# Designing a nanobody against a restriction endonuclease

The site on this restriction endonuclease, from a bacterium of the Terrabacteria group, poses a problem of mixed chemistry. Its mostly helical surface sets phenylalanines and aliphatic side chains among glutamates, lysines and an arginine. A binder has to cover the nonpolar groups without cutting the charges off from water or from a partner.

Target sequence, possibly one domain of the enzyme: MSGEEFEEFIAKIFCKMGYIANVTQYSHDFGVDIIAEKDGRKIGIQAKCYANPVSNSAIQEIVAGIKYYDCQKGLVITNNIFTKAAIELAQANSIQLWDRKKLEEKISETFS

Starting nanobody: EVQLVESGGGLVQAGGSLRLSCVASGIKFVDKFTAWYRQPPGNERDWVATIYKSFTFYADSVKGRFTVSRDNAKNTLYLQMNSLEPEDTATYYCWDDHKAIWGQGTLVTVSS

Predicted complex (target, then binder):
Amino acid sequence: MSGEEFEEFIAKIFCKMGYIANVTQYSHDFGVDIIAEKDGRKIGIQAKCYANPVSNSAIQEIVAGIKYYDCQKGLVITNNIFTKAAIELAQANSIQLWDRKKLEEKISETFS
Amino acid sequence: EVQLVESGGGLVQAGGSLRLSCVASGIKFVDKFTAWYRQPPGNERDWVATIYKSFTFYADSVKGRFTVSRDNAKNTLYLQMNSLEPEDTATYYCWDDHKAIWGQGTLVTVSS
């Protein structure tokens, strides 16, 4: 399962939620995989499809990336869970997190 | 012409299993959201499961009991239903998000 496939999946989910969502054309070194826009608000999104819990390094990356892309919100999404450190750092930086459970809830809402 | 044709429904005792199929013509399932929904008698249509490439998601009521899968070579979507309960009684529908079309449905009746 490739990270590119997961990014495409997340972008399409956001489109179904009413966003204009596009996978970024630059490398992941800018810290944002998807930009989703609705009602003049931009969300910078990292999509992490890891076998292991997502660490706080992902939060560090998206904090920089949302500044680079001038996003109003940052969101990290995974098909797994986050480490305690990642959760704490996200709270400190107002980064929203969707672990697998939250992702499942959003998909349920989107297809209901 | 685009069509989705569900099959595999029938009468089954509680605790039993069924496998539903949905064969598509005029479209390909690959790289698309495809889903199963169900409509219990006298009730609204409920989301059951969604598949996108290798990603699968389930309604809470069926998680652990139902498995959605796809065979791209046969252009067929499947729903394996195990540990069936009387509340699973419904007409089951295949849904293709890209063309926003439904199949005609296949009736599943679970007797106690």

Numbering runs sequentially along each chain and follows no antibody scheme. All structures and binding changes here are computed, and none has been checked by measurement.

In the starting model, the binder's F33 in CDR1 and Y52, F55 and F57 in CDR2 surround the target's F9. Framework residue W47 covers the target's I107, S108 and F111. The binder's K53, K63 and D97 form salt bridges with the target's E8, E104 and K16, respectively. Each variant is built on the best design so far and compared with it, and every change is in the binder.

## CDR2 and the nonpolar patch

The first variant, F57Y, is predicted to bind about as tightly as the starting design. Phenylalanine here lies against the target's F9, L103 and I107, and tyrosine keeps F9 and I107 while trading L103 for E104. The added hydroxyl brings no evident benefit, and the start remains the best design so far.

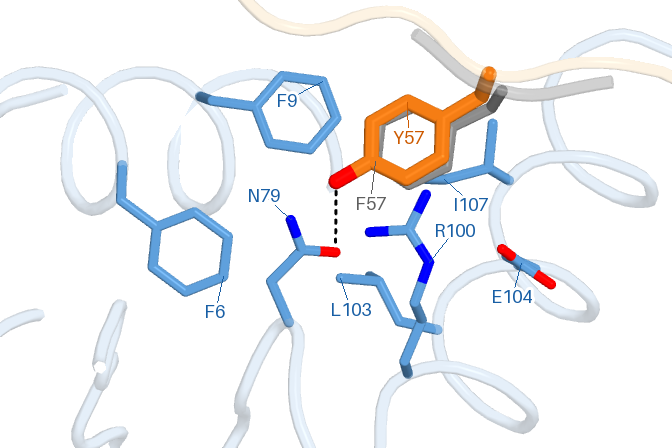
F57Y beside the target's F9, L103, E104 and I107, with the old side chain in gray, the new one in orange and target residues in blue. Each close-up shows one of several predicted models, with close polar atoms joined by dashes; a bond that most other predictions lack is treated as absent in the text.

Pairing F57Y with F29L in CDR1 gives a variant predicted to bind more weakly. Neither residue at 29 holds a steady contact with the target. Y57 now hydrogen bonds to the target's N79 and reaches R100, but the binder's F33 loses the target's K16 and F55 loses F9. Since F57Y alone is neutral, F29L may be disturbing the loops indirectly, by itself or together with the tyrosine.

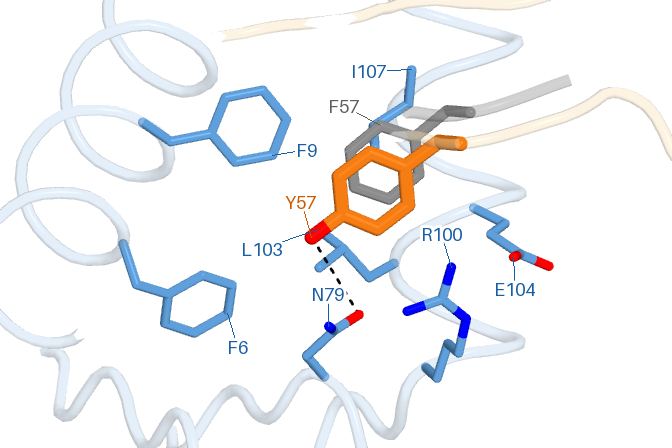
F57Y with the target's F9, N79, R100, L103, E104 and I107.

T50L, in CDR2, is predicted to bind more tightly. Leucine touches the target's F111, as threonine does, but offers the ring a larger, wholly nonpolar surface. The binder's F57 and the backbone of T56 also gain the target's R100, which suggests that CDR2 seats better, even though the binder's D60 comes near the like-charged target E104. This becomes the best design so far.

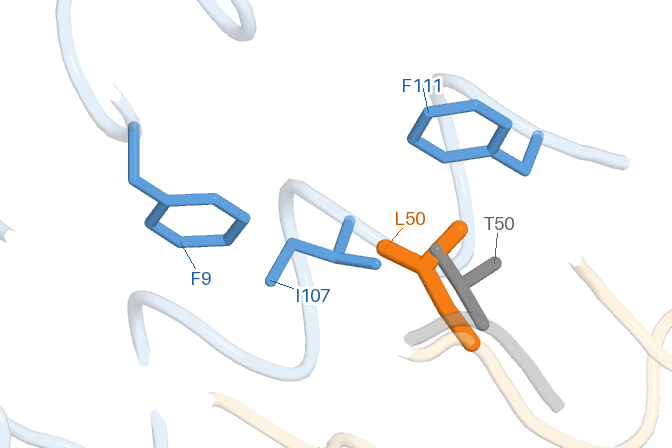
T50L near the target's F9, I107 and F111.

With F57W, the design is predicted to bind much more weakly. Tryptophan keeps the target's F9, E104 and I107 but gives up R100 and L103. The binder's T56 loses its hydrogen bond to the target's R100, and W47 loses I107. The indole seems too bulky to fit without displacing its neighbours.

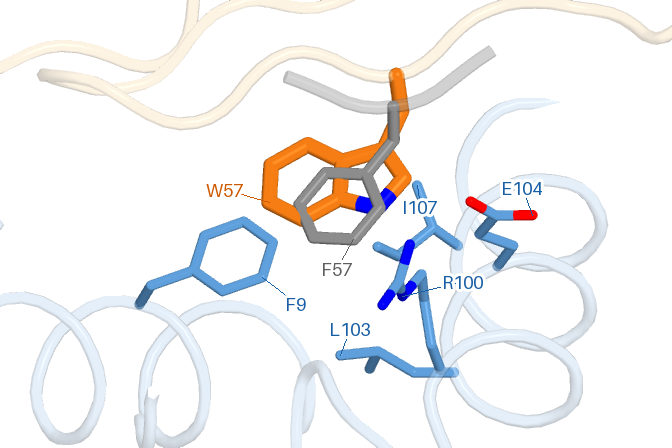
F57W among the target's F9, R100, L103, E104 and I107.

A variant combining L50F with D97P in CDR3 is predicted to bind far more weakly. It cannot be placed on the target with confidence, so its contacts are unknown. Phenylalanine may crowd the target's F111, while proline removes the charge that pairs with the target's K16 and restricts the backbone. Either could be responsible.

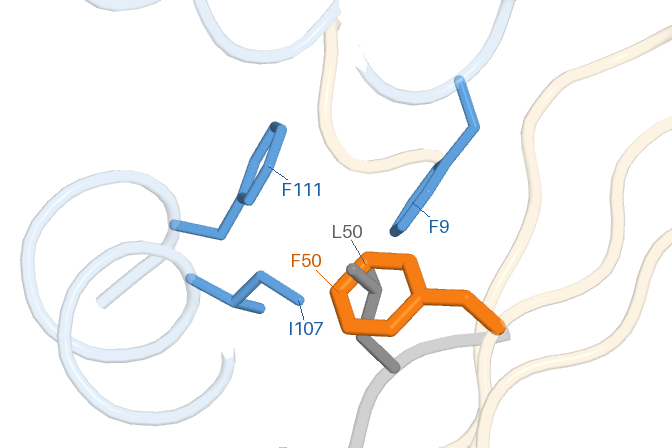
L50F with the target's F9, I107 and F111.

## CDR3 and the rim of the site

A100N, in CDR3, leaves predicted binding essentially unchanged. Neither alanine nor asparagine makes a lasting contact with the target, so the new amide has no partner there. The binder's D60 moves away from the target's E104, to no clear advantage. The T50L variant stays the best design so far.

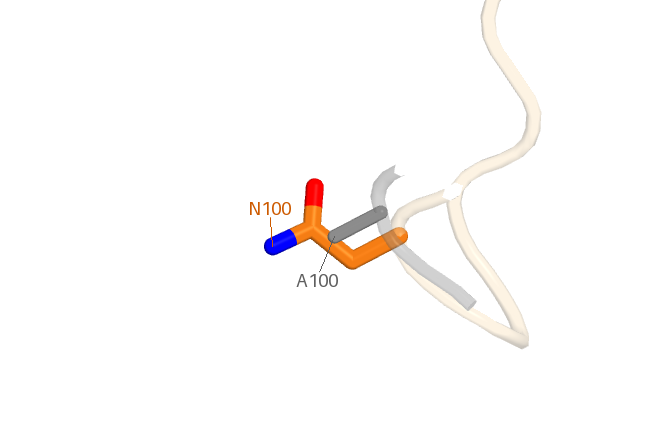
A100N, with no target residue close enough to be drawn.

The F55Y variant is predicted to bind more weakly. The CDR2 phenylalanine rests among the target's M1, E5, F6, F9 and C49, whereas tyrosine loses F9 and C49. Its hydroxyl gains no hydrogen bond to the target and may keep the ring from settling into this largely nonpolar spot.

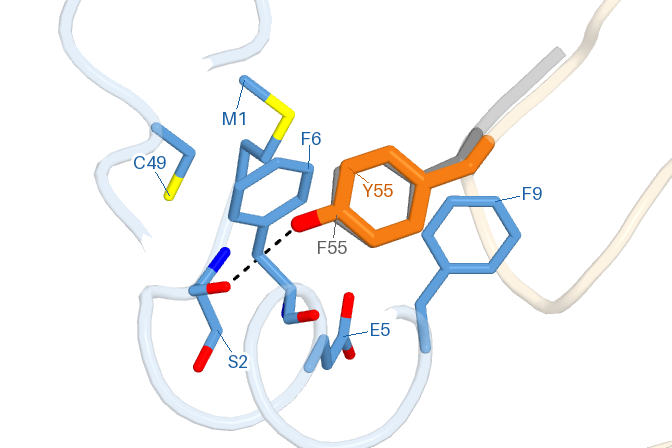
F55Y beside the target's M1, E5, F6, F9 and C49.

## The central aromatics and the lysines beside them

F57S is predicted to bind more weakly. Of the broad target surface that phenylalanine covers, from F9 across R100, L103, E104 and I107, serine touches only I107. The binder's F55 shifts toward the vacated area, picking up the target's R100, L103 and I107 but leaving E5 and F6. One ring apparently cannot serve both places.

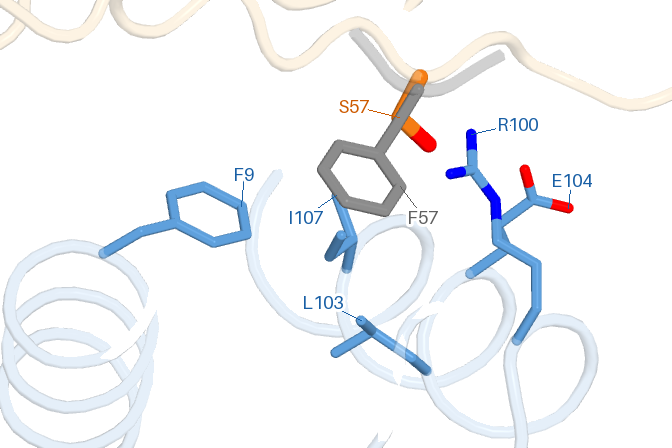
F57S with the target's F9, R100, L103, E104 and I107.

After Y52T, the design is predicted to bind much more weakly. Tyrosine lays its ring against the target's F9 and K12 and hydrogen bonds to E8. The shorter threonine keeps F9 and bonds to E5 instead. The binder's K53 also loses its salt bridge to the target's E8, and F33 loses I13 and F111. A new salt bridge from the binder's D97 to the target's K12 does not make up for this, so the tyrosine probably supports the surrounding interface as well as its own contacts.

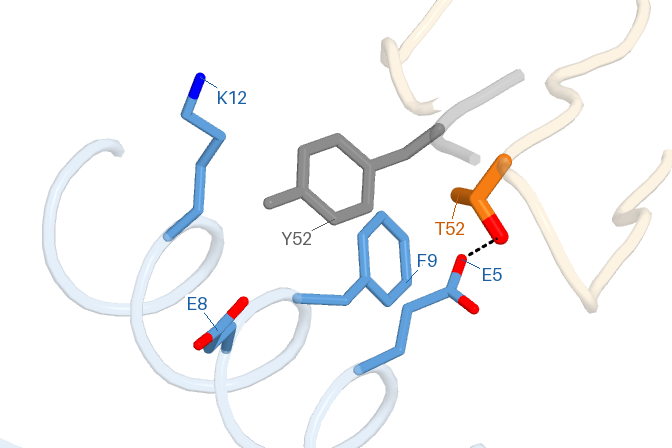
Y52T facing the target's E5, E8, F9 and K12.

D97Y is predicted to bind far more weakly. Aspartate forms a salt bridge with the target's K16, while tyrosine simply lies against K16 and F111. The extra nonpolar contact appears to be a poor exchange for a complementary charge.

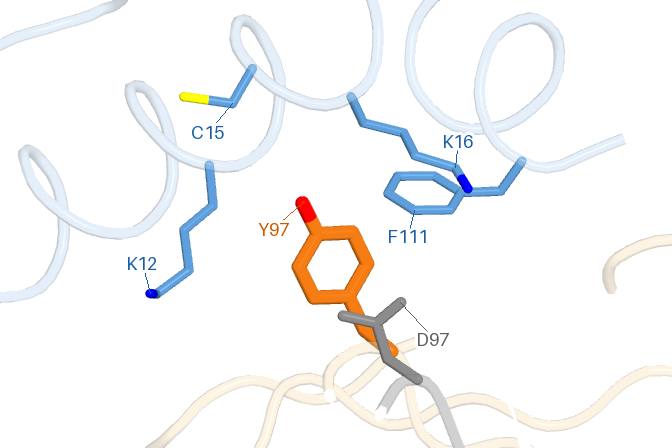
D97Y near the target's K12, C15, K16 and F111.

## CDR1 and CDR2 around the target's first helix

Together, the CDR1 changes K28I and F33L are predicted to make the design bind more tightly. Position 28 stays out of regular contact with the target. At 33, leucine retains the target's F9 and F111 but drops K12, I13 and K16, and the backbone of the binder's Y58 gains a hydrogen bond to the target's E104. A smaller side chain may let the surfaces fit more closely, though neither change is tested alone. Both are carried forward in the new best design so far.

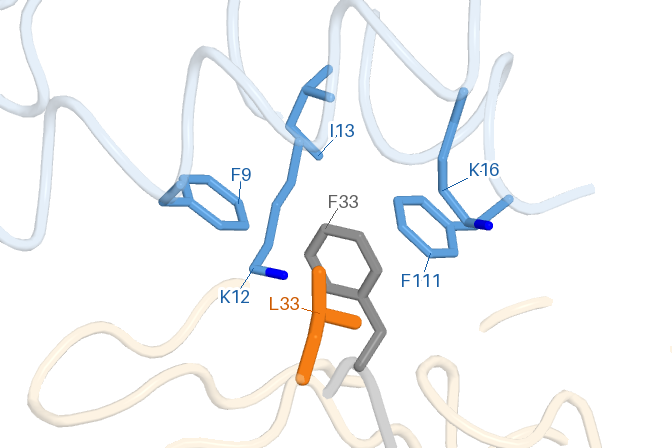
F33L among the target's F9, K12, I13, K16 and F111.

The variant with F55W and F57L is predicted to bind much more weakly. W55 picks up the target's M1 and F9 and a backbone hydrogen bond to E5, but loses C49. L57 keeps only the target's R100 and I107. The backbone hydrogen bonds from the binder's T56 and Y58 disappear, as does the contact between W47 and the target's F111. Enlarging one residue while shrinking the other seems to misalign CDR2, although their separate effects are unknown.

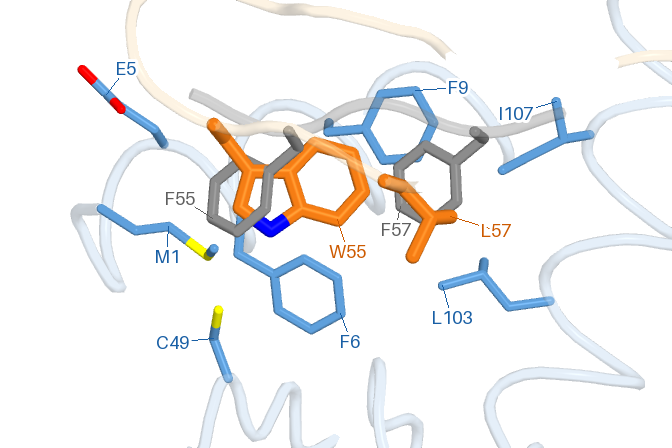
F55W and F57L with the target's M1, E5, F6, F9, C49, L103 and I107.

With L50T and K53S, both in CDR2, the design is predicted to bind more tightly. The restored threonine keeps the target's F111 and lets go of F9. Serine gives up lysine's salt bridge with the target's E8 and hydrogen bonds to E5. The binder's L33 gains the target's K12 and A35 gains F111, while Y58 loses its bond to E104.

A short polar side chain may suit the target's E5 better than a flexible lysine does, or the preference at 50 may have shifted now that 33 is leucine. The variant cannot distinguish these explanations. It becomes the best design so far, with both changes kept.

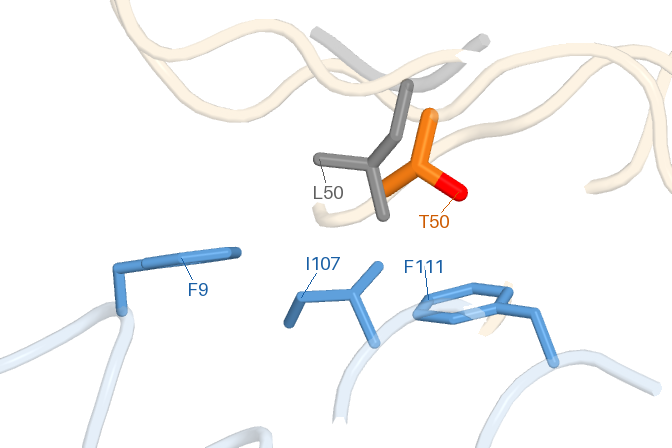
L50T near the target's F9, I107 and F111.

## Polar contacts along the first helix

Combining S53G and D97G yields a design predicted to bind far more weakly. G53 only grazes the target's E5, and G97 has no stable contact in place of the salt bridge to K16. The binder's S54 takes up a hydrogen bond to the target's E5, which is not enough to compensate. Lost polar contacts and looser loops could both contribute.

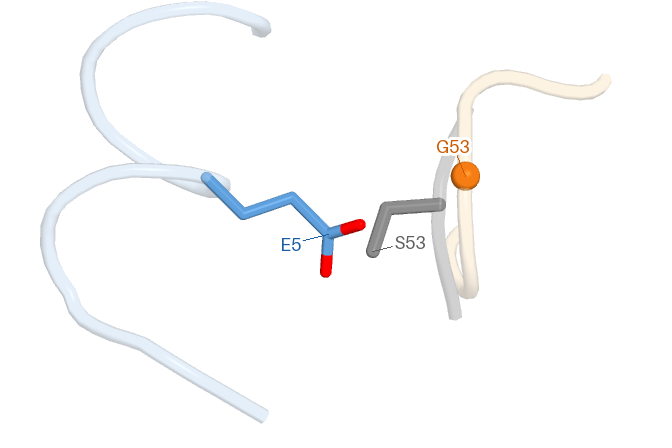
S53G beside the target's E5.

Y52L with T56P is predicted to bind much more weakly. Leucine keeps the target's F9 but loses E8 and K12, and the binder's A35 and W95 come away from the target's F111. Proline preserves the backbone hydrogen bond to the target's R100. The earlier Y52T result makes the missing tyrosine a likely cause, but strain from the proline cannot be excluded.

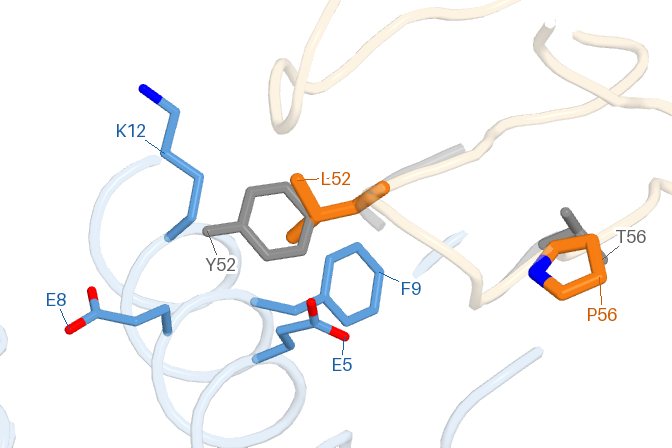
Y52L and T56P with the target's E5, E8, F9 and K12.

The D97W variant is predicted to bind far more weakly. Tryptophan still touches the target's K16 but cannot form a salt bridge, and the binder's A35 loses the target's F111. Every replacement tried at 97 removes the negative charge and appears in a variant with much weaker predicted binding, which points to the charge pair as important.

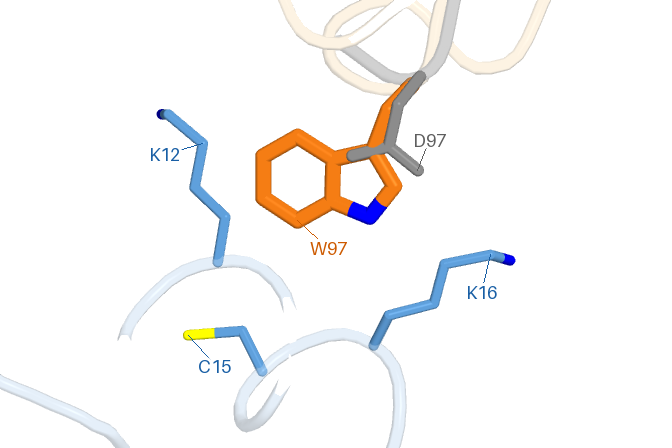
D97W near the target's K12, C15 and K16.

## Aromatic side chains in CDR2 and CDR3

With F55H and the CDR3 change W95F, the design is predicted to bind much more weakly. Beforehand, F55 sits against the target's E5, F6 and C49, and W95 covers K16 and F111. Afterwards the model finds no reliable binding arrangement. Histidine is more polar and phenylalanine offers less surface than the residues they replace, but neither change can be singled out.

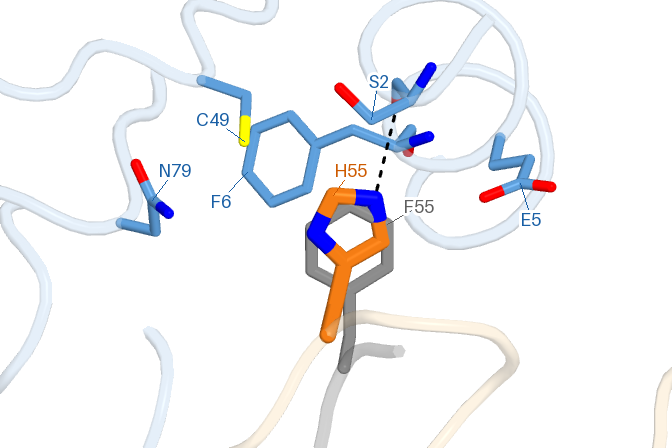
F55H with the target's S2, E5, F6, C49 and N79.

On the best design so far, F57Y is predicted to bind far more weakly. Tyrosine keeps most of phenylalanine's contacts and hydrogen bonds to the target's N79, but it loses R100, and the binder's W95 loses the target's F111. These differences do not fully explain so large an effect. The same change is neutral in the starting design, so tolerance of the hydroxyl seems to depend on the rest of the interface.

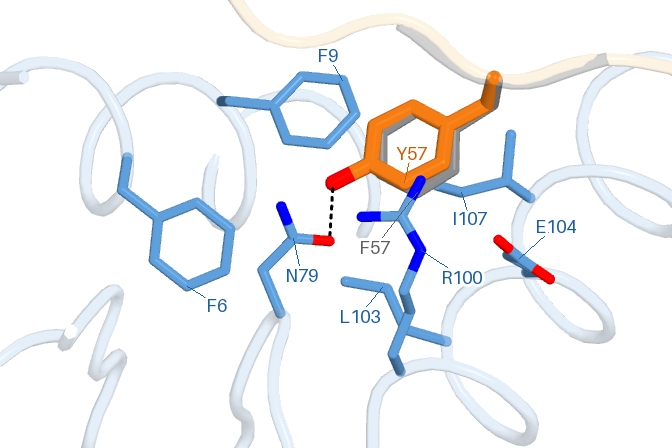
F57Y among the target's F9, N79, R100, L103, E104 and I107.

## The resulting interface

The best design overall is the one produced by L50T and K53S. It differs from the start by K28I, F33L and K53S, with position 50 back at threonine. It is predicted to bind much more tightly than the starting nanobody, and its interface is modelled with confidence.

Final sequence: EVQLVESGGGLVQAGGSLRLSCVASGIIFVDKLTAWYRQPPGNERDWVATIYSSFTFYADSVKGRFTVSRDNAKNTLYLQMNSLEPEDTATYYCWDDHKAIWGQGTLVTVSS

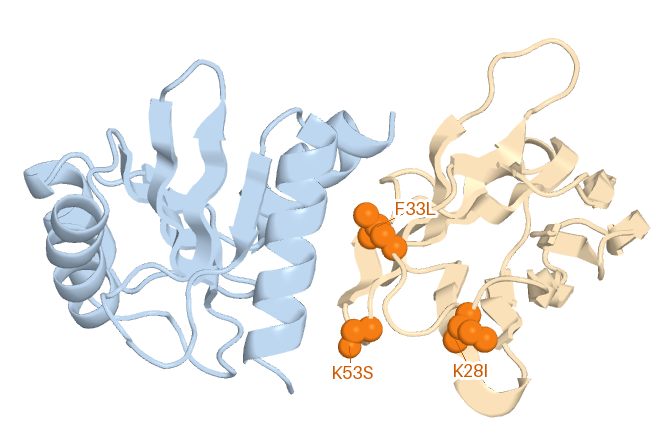
The final complex, with the target in pale blue, the binder in pale orange and the side chains that differ from the start as orange spheres.

The predictions favor a closely fitted nonpolar centre over the target's F9, I107 and F111. Phenylalanine is preferred at binder position 57, spanning the target's F9 and the helix from R100 to I107, and at 55, against F6 and C49. The binder's L33, A35, W47, T50 and W95 gather around the target's F111. Position 50 accepts threonine or leucine, depending on its surroundings. The framework's Y37 hydrogen bonds to the backbone of the target's F111 and K63 pairs with its E104, though neither binder residue is varied.

At the charged rim, the predictions favor tyrosine at binder position 52, whose ring meets the target's F9 and K12 and whose hydroxyl can reach E8, and aspartate at 97 opposite the target's K16. Serine at 53 suits the target's E5, although it is supported only as part of a paired change, as are I28 and L33. The changes to avoid are those that remove the charge at 97, shorten the tyrosine at 52, or give the rings at 55 and 57 a different size or polarity, even when the replacement offers a new hydrogen bond.